Designing a nanobody against a coil-containing protein

The surface this nanobody covers on its target, a coil-containing protein, is made of two stretches of loop and a short piece of strand, mixing charged side chains with aromatic ones. Everything said here about binding is an in silico prediction, with structures and outcomes alike computed rather than measured.

The target, possibly one domain of the full protein, reads: MKNKITNIHQKKGMPEYGKKVMLYGSDCFGEWKVKGELKPFKKPPHKKSPIHRFVSEKGDRIHYVEFWSDL

The starting nanobody reads: QVQLQESGGGLVQAGGSLRLSCAASGRTSSLYATGWFRQAPGKEREFVAATRSSDGRTYYADSVKGRFTISRDNAKNTVFLQMNSLKPEDTAVYYCAGLRENARRGKPSYYNYWGKGTQVTVSS

Backbone model:
Amino acid sequence: MKNKITNIHQKKGMPEYGKKVMLYGSDCFGEWKVKGELKPFKKPPHKKSPIHRFVSEKGDRIHYVEFWSDL
Amino acid sequence: QVQLQESGGGLVQAGGSLRLSCAASGRTSSLYATGWFRQAPGKEREFVAATRSSDGRTYYADSVKGRFTISRDNAKNTVFLQMNSLKPEDTAVYYCAGLRENARRGKPSYYNYWGKGTQVTVSS
């Protein structure tokens, strides 16, 4: 049920914008998971930037998302 | 919009202990992690320890593992660094730092909020 994300630029395997999902990853503290959504940039910071980003329910950007799943 | 204030620094003999406190105020619920960095004269600021807000997991620099313990008060908004078996090379200004967004490593450039620092001096 987890959908793998290998590249934030990938077109396939991403949730639809605004869909509430569970996000998964890891960092130096260990594994983490948090509710959030994929959100498009209206104006990407520069031409090579991703067209979208994951954000938490609080609106904080979430980096290095490895998987997403339905809630 | 997070303010951090360290306390508890001072002079201590080698082998001794010291407990640092970091009081956080403001929108503290936005912190992903809170941690400690230190900077000795002539050196770059280096990671010491941090704790993740969501689950309290910790991460330590190799140089302090087994000697330092980071913890959080249940009343919230205060993080502690218990420093045991202190060595002269632990002498530094210790900074409390707050991380708003997740990151893979404990680099100073990722941390958003910083205290003014507290001096720890370990005499031989």
């Amino acid at each position: 049920m987890k959908n793998k994300i290998t590249n934030i630029h990938q077109k396939k395997g991403m949730p639809e914008y605004g869909k509430k999902v569970m996000l998964y990853g890891s960092d130096c503290f260990g594994e983490w998971k948090v509710k959030g959504e994929l959100k498009p940039f209206k104006k990407p910071p520069h031409k090579k930037s991703p067209i979208h980003r994951f954000v938490s329910e609080k609106g904080d950007r979430i980096h290095y998302v490895e998987f997403w799943s339905d809630l | 919009q997070v303010q951090l204030q360290e306390s508890g620094g001072g002079l201590v003999q080698a082998g001794g202990s010291l407990r640092l406190s970091c009081a956080a105020s403001g929108r503290t619920s936005s912190l992903y992690a809170t941690g400690w960095f230190r900077q000795a004269p002539g050196k770059e600021r280096e990671f010491v320890a941090a704790t993740r807000s969501s689950d309290g997991r910790t991460y330590y620099a190799d140089s302090v593992k087994g000697r330092f313990t980071i913890s959080r008060d249940n009343a919230k908004n205060t993080v502690f660094l218990q420093m045991n078996s202190l060595k002269p090379e632990d002498t530094a200004v210790y900074y409390c730092a707050g991380l708003r967004e997740n990151a893979r490593r404990g680099k100073p450039s990722y941390y958003n909020y910083w205290g003014k620092g507290t001096q720890v001096t370990v005499s031989s």

Numbering runs sequentially along each chain and follows no antibody scheme. The target's loops span D27 to G30 and K58 to Y64, and the strand supplies E31, W32 and V34. Each step makes replacements in the nanobody and is compared with the incumbent, the best design so far.

What happens with A50→I and Y59→W together in CDR2? The pair is predicted to destabilize the complex severely. In the starting design, both residues rest against target F29, and Y59 also meets target C28. The variant has no reliable pose. Two larger side chains may crowd F29, but their effects cannot be separated.

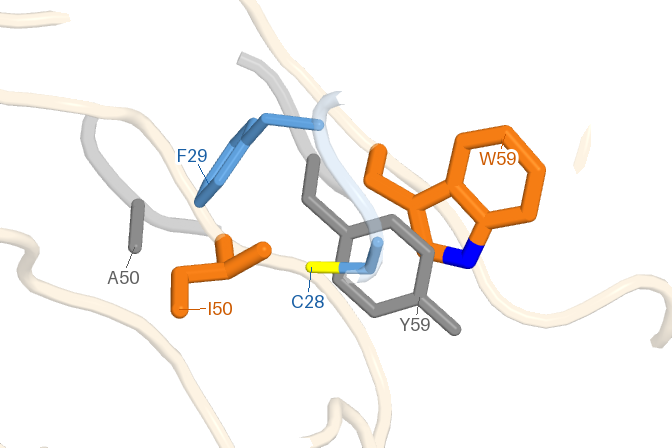
A50→I and Y59→W beside target C28 and F29, with old side chains gray, new ones orange and target residues blue. Throughout, dashed lines are the polar contacts of just the one model drawn; a bond that most other predictions lack is treated as absent in the text.

Can R52→Q serve in the same loop? It is expected to hurt badly. Binder R52 forms a salt bridge with target D27, lies against F29 and hydrogen bonds to the backbone of G30 and E31. Glutamine is shorter and uncharged, so it probably cannot do all three jobs, and no dependable pose emerges.

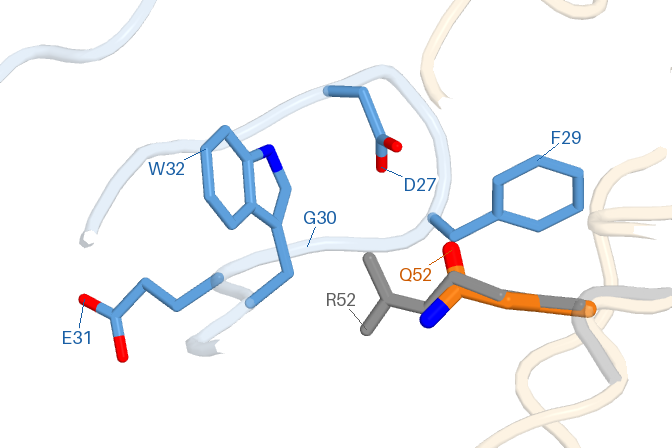
R52→Q laid onto the earlier pose, with target D27, F29, G30, E31 and W32.

How does R100→E fare in CDR3? It underperforms in silico by a wide margin, leaving the pose uncertain. Binder R100 has no lasting contact with the target here, so no lost contact explains this. One possibility is that the new negative charge is repelled by nearby target D60.

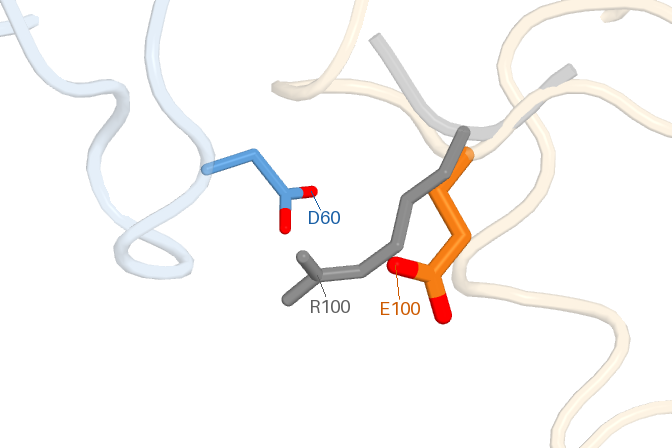
R100→E laid onto the earlier pose, with target D60.

What about R57→K in CDR2, combined with R100→G? This too is expected to hurt greatly, and the variant cannot be placed with confidence. Binder R57 had leaned on target F29. Lysine keeps its charge, while glycine at 100 removes a side chain and may loosen CDR3. Either replacement could be responsible.

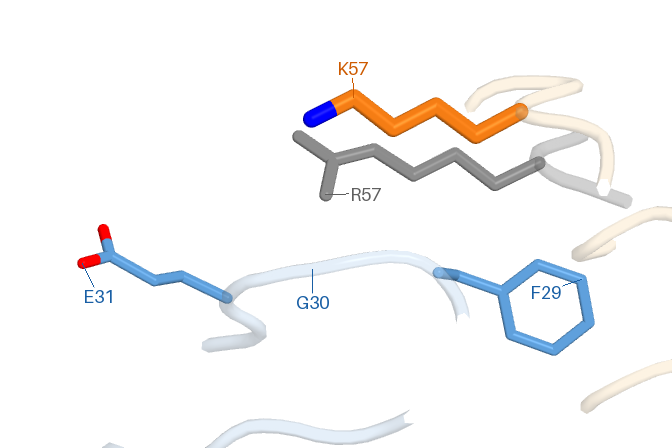
R57→K near target F29, G30 and E31.

Where do R52→V and Y59→F lead? They are predicted to destabilize the complex sharply, again without a trustworthy pose. Valine cannot supply arginine's bonds to target D27, G30 and E31, whereas phenylalanine keeps the ring that met C28 and F29. The earlier glutamine result makes position 52 the likelier cause, though this step does not isolate it.

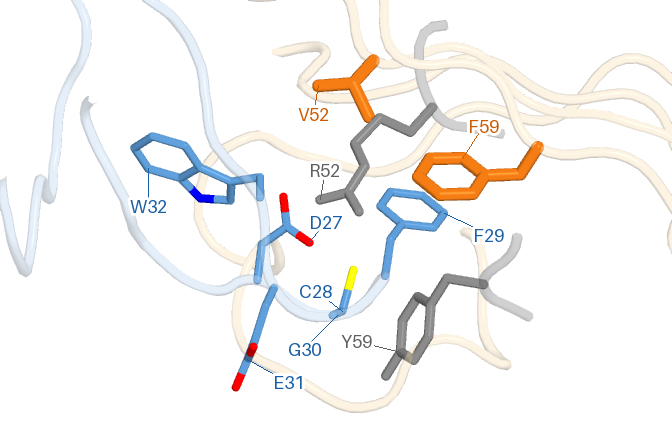
R52→V and Y59→F with target residues D27 through W32.

What comes of S30→R in CDR1 with T51→I in CDR2? The pair outperforms the starting design in silico and becomes the incumbent. Binder S30 had no stable contact, but arginine reaches the second target loop, lying along K58, hydrogen bonding to its backbone and forming a salt bridge with D60. Position 51 only grazes target F29 before and after. The contacts point to the arginine, although neither replacement is tested alone, and both carry forward.

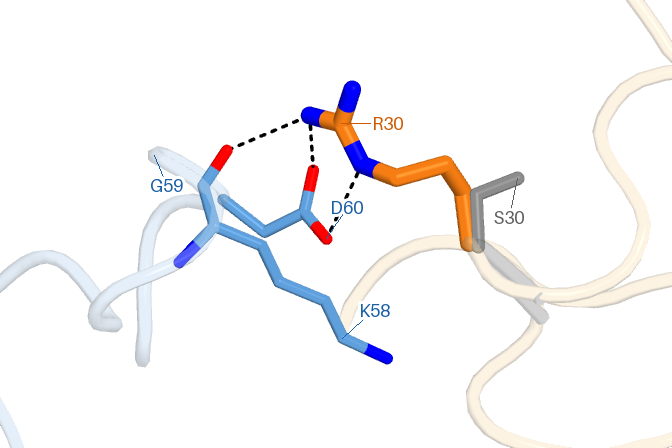
S30→R beside target K58, G59 and D60.

Now suppose R30→E is joined by R104→K in CDR3? The combination is expected to hurt. Glutamate loses the contacts with target K58 and D60, as might be expected of an acid facing another acid. Lysine keeps R104's backbone hydrogen bond with target C28 and its packing on Y64, adding a hydrogen bond to the S26 backbone and a salt bridge to E66. The loss at 30 plausibly outweighs those additions.

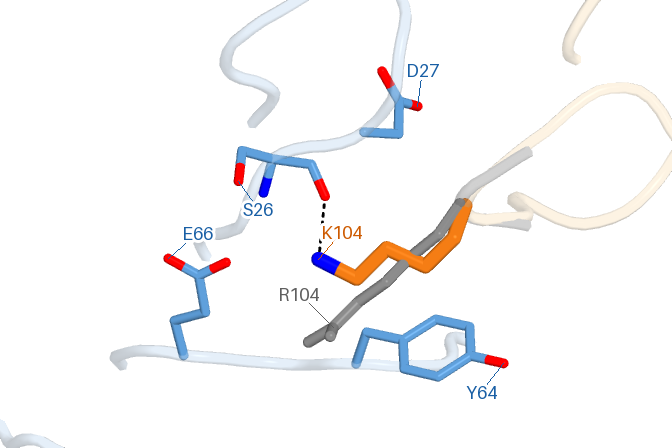
R104→K among target S26, D27, Y64 and E66.

What does Y32→W do in CDR1? It is predicted to stabilize the complex and gives us a new incumbent. Binder Y32 hydrogen bonded to target D27 and touched F29. Tryptophan keeps the D27 bond and trades F29 for target W32, V34 and I62, suggesting that its broader ring covers this hydrophobic patch better. Binder R52 also gains contact with target W32, while binder S29 loses a backbone hydrogen bond to target K58.

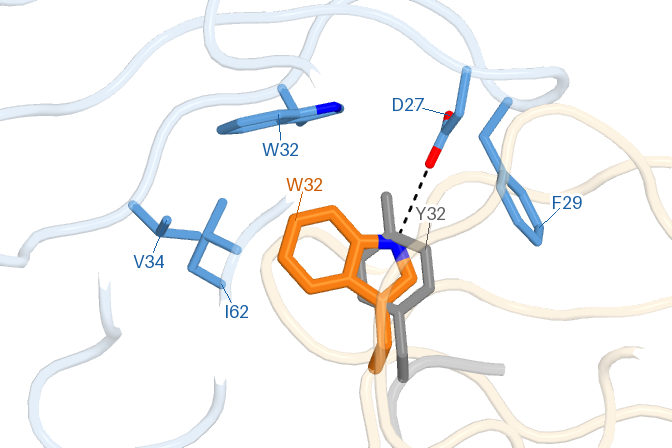
Y32→W among target D27, F29, W32, V34 and I62.

Does R57→N make a difference? It performs about as well as the incumbent in silico, and is not kept. Arginine's packing against target F29 gives way to a hydrogen bond with that residue's backbone. The exchange appears even, so a positive charge seems dispensable here.

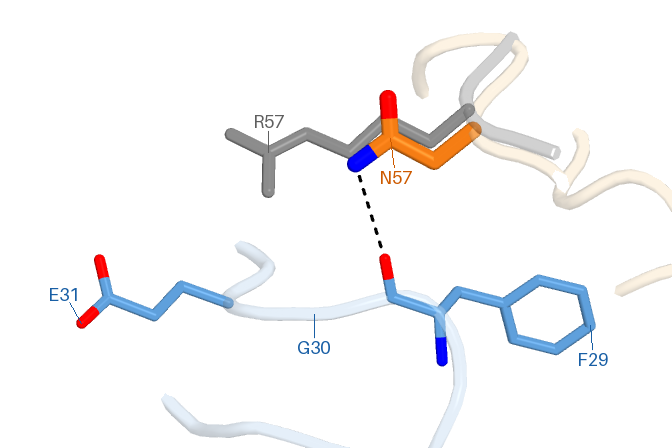
R57→N near target F29, G30 and E31.

How do A103→G and R104→Q affect CDR3? Together they underperform in silico. Binder A103 only brushed target D27 and Y64, and glycine brushes Y64 alone. Glutamine at 104 retains neither the backbone bond with target C28 nor the packing on Y64. Losing that link between the target's loops may be the cost, though glycine could also make CDR3 more mobile.

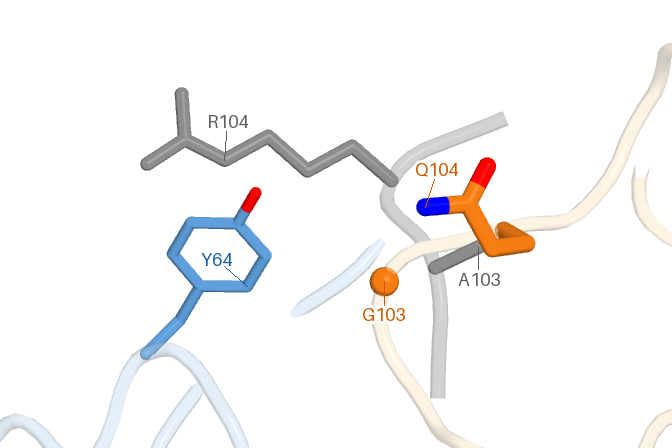
A103→G and R104→Q near target Y64, with the old binder laid onto the new pose.

And R100→H alongside E101→I? The two are predicted to destabilize the complex. In the present incumbent, binder R100 forms a salt bridge with target D60, and histidine loses it. Isoleucine lies against target H63 but cannot make glutamate's hydrogen bond to it. Binder R30 also lets go of target K58. New contacts, from binder R27, S29 and R52 to target D60, K58 and D27 respectively, apparently do not make up the difference.

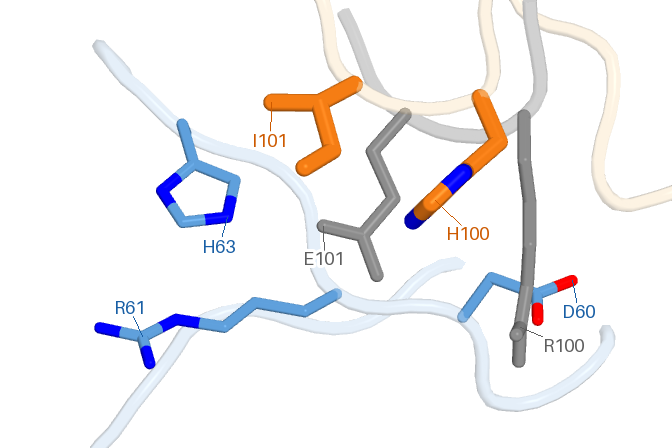
R100→H and E101→I with target D60, R61 and H63.

What follows from W32→D and R100→Q in the binder? They are expected to hurt a great deal, and no convincing pose remains. Aspartate removes the ring that covered target W32, V34 and I62, and would put a negative charge near D27. Glutamine cannot form the salt bridge to target D60. Both are plausible costs.

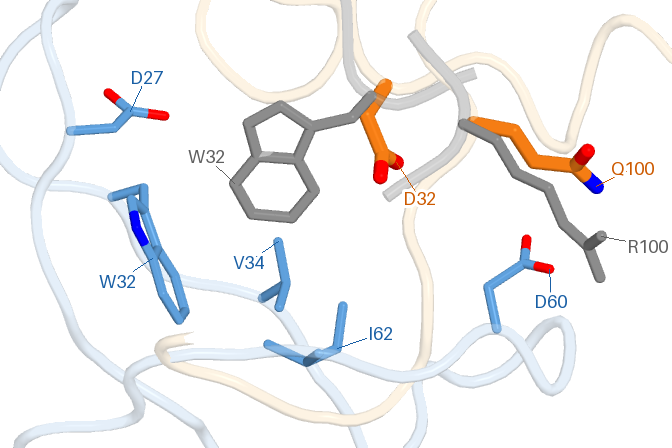
W32→D and R100→Q laid onto the earlier pose, with target D27, W32, V34, D60 and I62.

What is the effect of R57→S with A103→Y? The variant underperforms in silico. Serine still meets target F29, tyrosine settles against H63, and binder R104 picks up target S26 and E66. However, binder W32 loses its hydrogen bond to target D27. That loss may matter more than the added contacts, though we cannot assign it to either replacement.

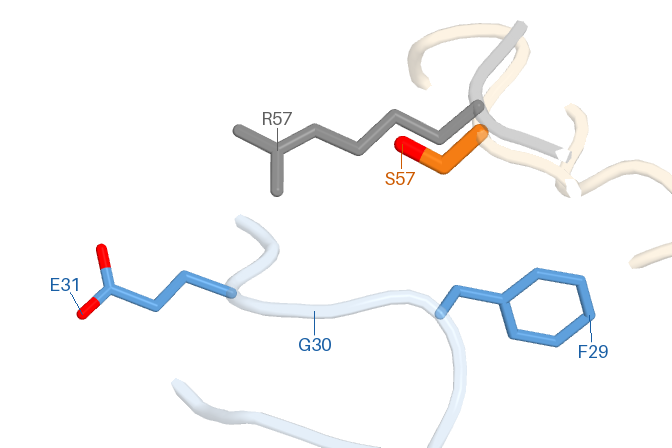
R57→S near target F29, G30 and E31.

How does CDR2 respond to R57→H and Y59→L? The predicted stability is essentially unchanged, and the incumbent stays. Histidine only skims target F29 and E31, while leucine preserves tyrosine's packing against C28 and F29. In this pairing at least, a nonaromatic hydrophobic side chain seems sufficient at 59.

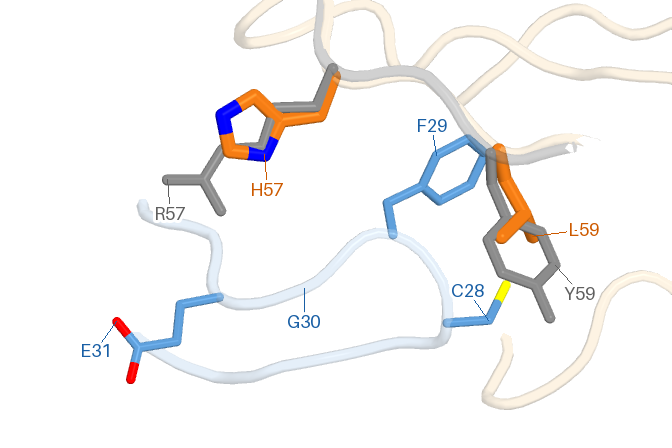
R57→H and Y59→L with target C28, F29, G30 and E31.

What if we make R52→P? It is expected to hurt. Proline stays against target F29 but gives up arginine's contacts with D27, G30, E31 and W32. Binder R57 gains a backbone hydrogen bond with target F29, which may help explain why the penalty is smaller than with glutamine, though the incumbent has also changed since that step.

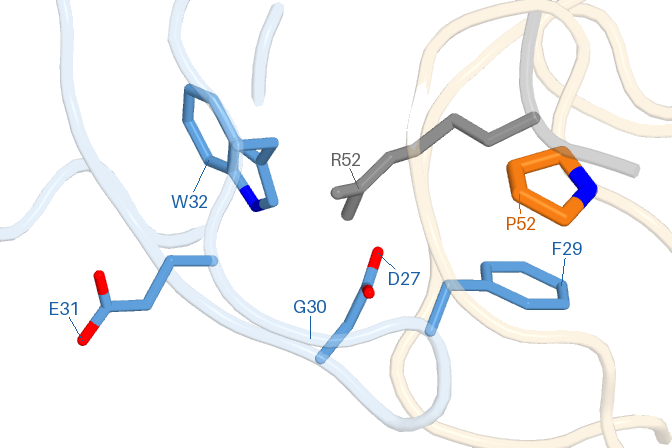
R52→P with target D27, F29, G30, E31 and W32.

How does R57→Y compare? It underperforms heavily in silico. Arginine had rested on target F29, and the tyrosine variant has no credible pose. Since asparagine is tolerated here, as is histidine in a pair, lost charge is an unlikely cause. A long, rigid ring may simply fit poorly.

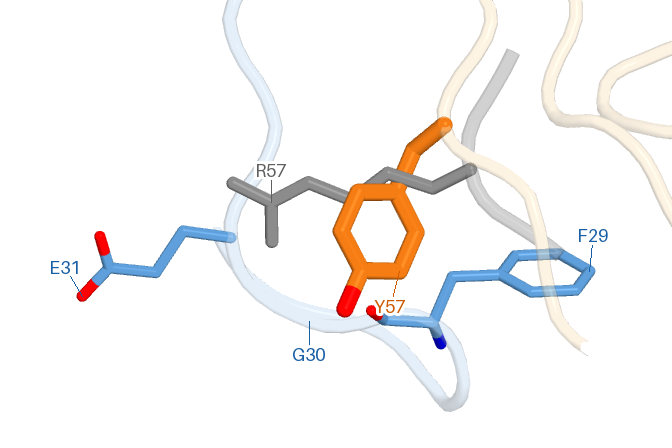
R57→Y near target F29, G30 and E31.

What does one extra methylene do, in N102→Q? This CDR3 replacement is predicted to destabilize the complex greatly. Like asparagine, glutamine lies against target H63 and hydrogen bonds to its backbone. It also reaches target I62, which binder W32 no longer touches. The longer side chain may displace the tryptophan, but the contacts hardly explain so large a drop.

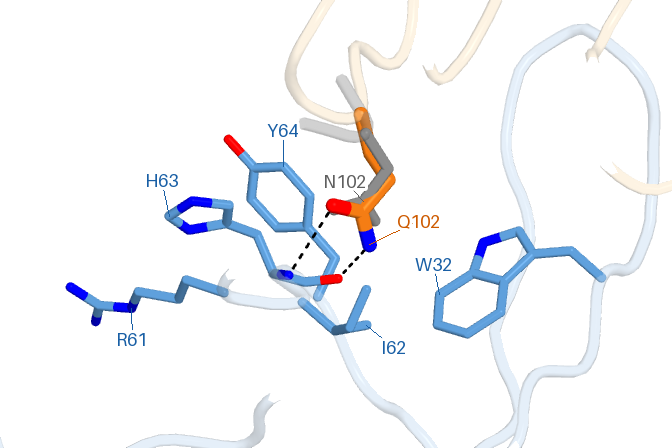
N102→Q with target W32, R61, I62, H63 and Y64.

Where does R52→G leave us? Far behind the incumbent in silico. Glycine holds none of arginine's contacts with target D27 or F29 through W32. Binder R30 also loses target K58, and binder W32 its bond to D27, while binder S29 and R57 pick up target K58 and E31 respectively. This suggests that R52 helps position the neighbouring CDR1 too.

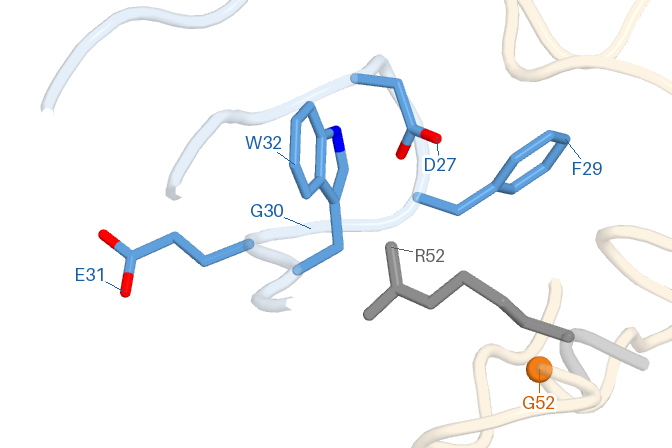
R52→G with target D27, F29, G30, E31 and W32.

What do R100→Y and G106→V bring to CDR3? They are expected neither to help nor to hurt, and are not kept. Tyrosine replaces the salt bridge to target D60 with a hydrogen bond and packing, and binder E101 gains packing on target H63. Position 106 only brushes target C28 either way. A neutral side chain can apparently serve at 100 if it still reaches D60.

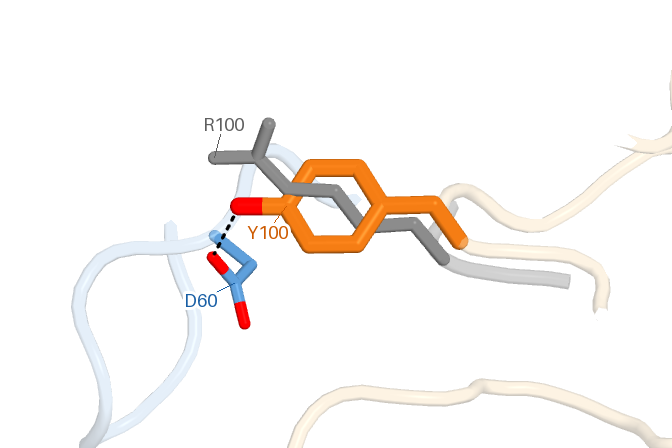
R100→Y beside target D60.

The best design overall carries S30→R, T51→I and Y32→W. It far outperforms the starting nanobody in silico, and its interface is modelled with confidence.

Its sequence reads: QVQLQESGGGLVQAGGSLRLSCAASGRTSRLWATGWFRQAPGKEREFVAAIRSSDGRTYYADSVKGRFTISRDNAKNTVFLQMNSLKPEDTAVYYCAGLRENARRGKPSYYNYWGKGTQVTVSS

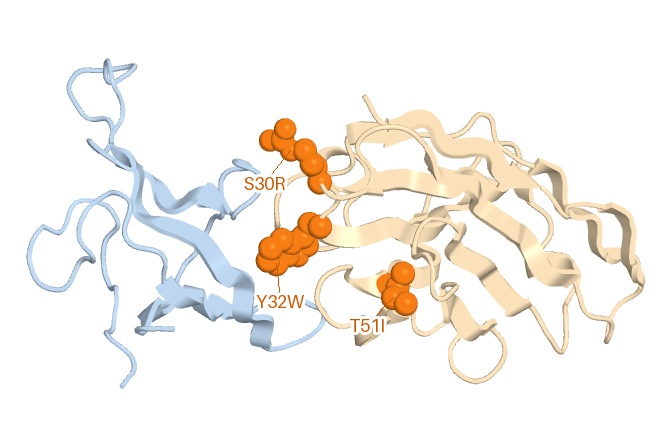
The final complex, with the target pale blue, the binder pale orange and the side chains that differ from the start as orange spheres.

What, then, does this target want from a binder? Around its first loop, the predictions favor arginine at binder position 52, pairing with target D27 and bonding to the backbone of G30 and E31. Every variant that replaces it falls behind. They favor tryptophan at binder 32, which bonds to D27 while covering target W32, V34 and I62. Target F29 is cradled by binder A33, A50, R57 and Y59, with some latitude for asparagine at 57, or histidine at 57 paired with leucine at 59.

At the second loop, the predictions favor partners for target D60: arginine at binder 30, and at 100 a long hydrogen bond donor, either arginine or, as tested with V106, tyrosine. Binder E101 and N102 hold target H63, with asparagine clearly preferred to glutamine at 102. A long basic side chain at 104 lies on target Y64 while its backbone bonds to C28.

The predictions disfavor glutamate at binder 100 and tyrosine at 57. On the weaker evidence of paired replacements, they also disfavor acids at 30 and 32, glutamine at 104, and enlarging 50 and 59 together. New contacts are a poor guide when they come at the expense of those made by binder R30, W32 and R52.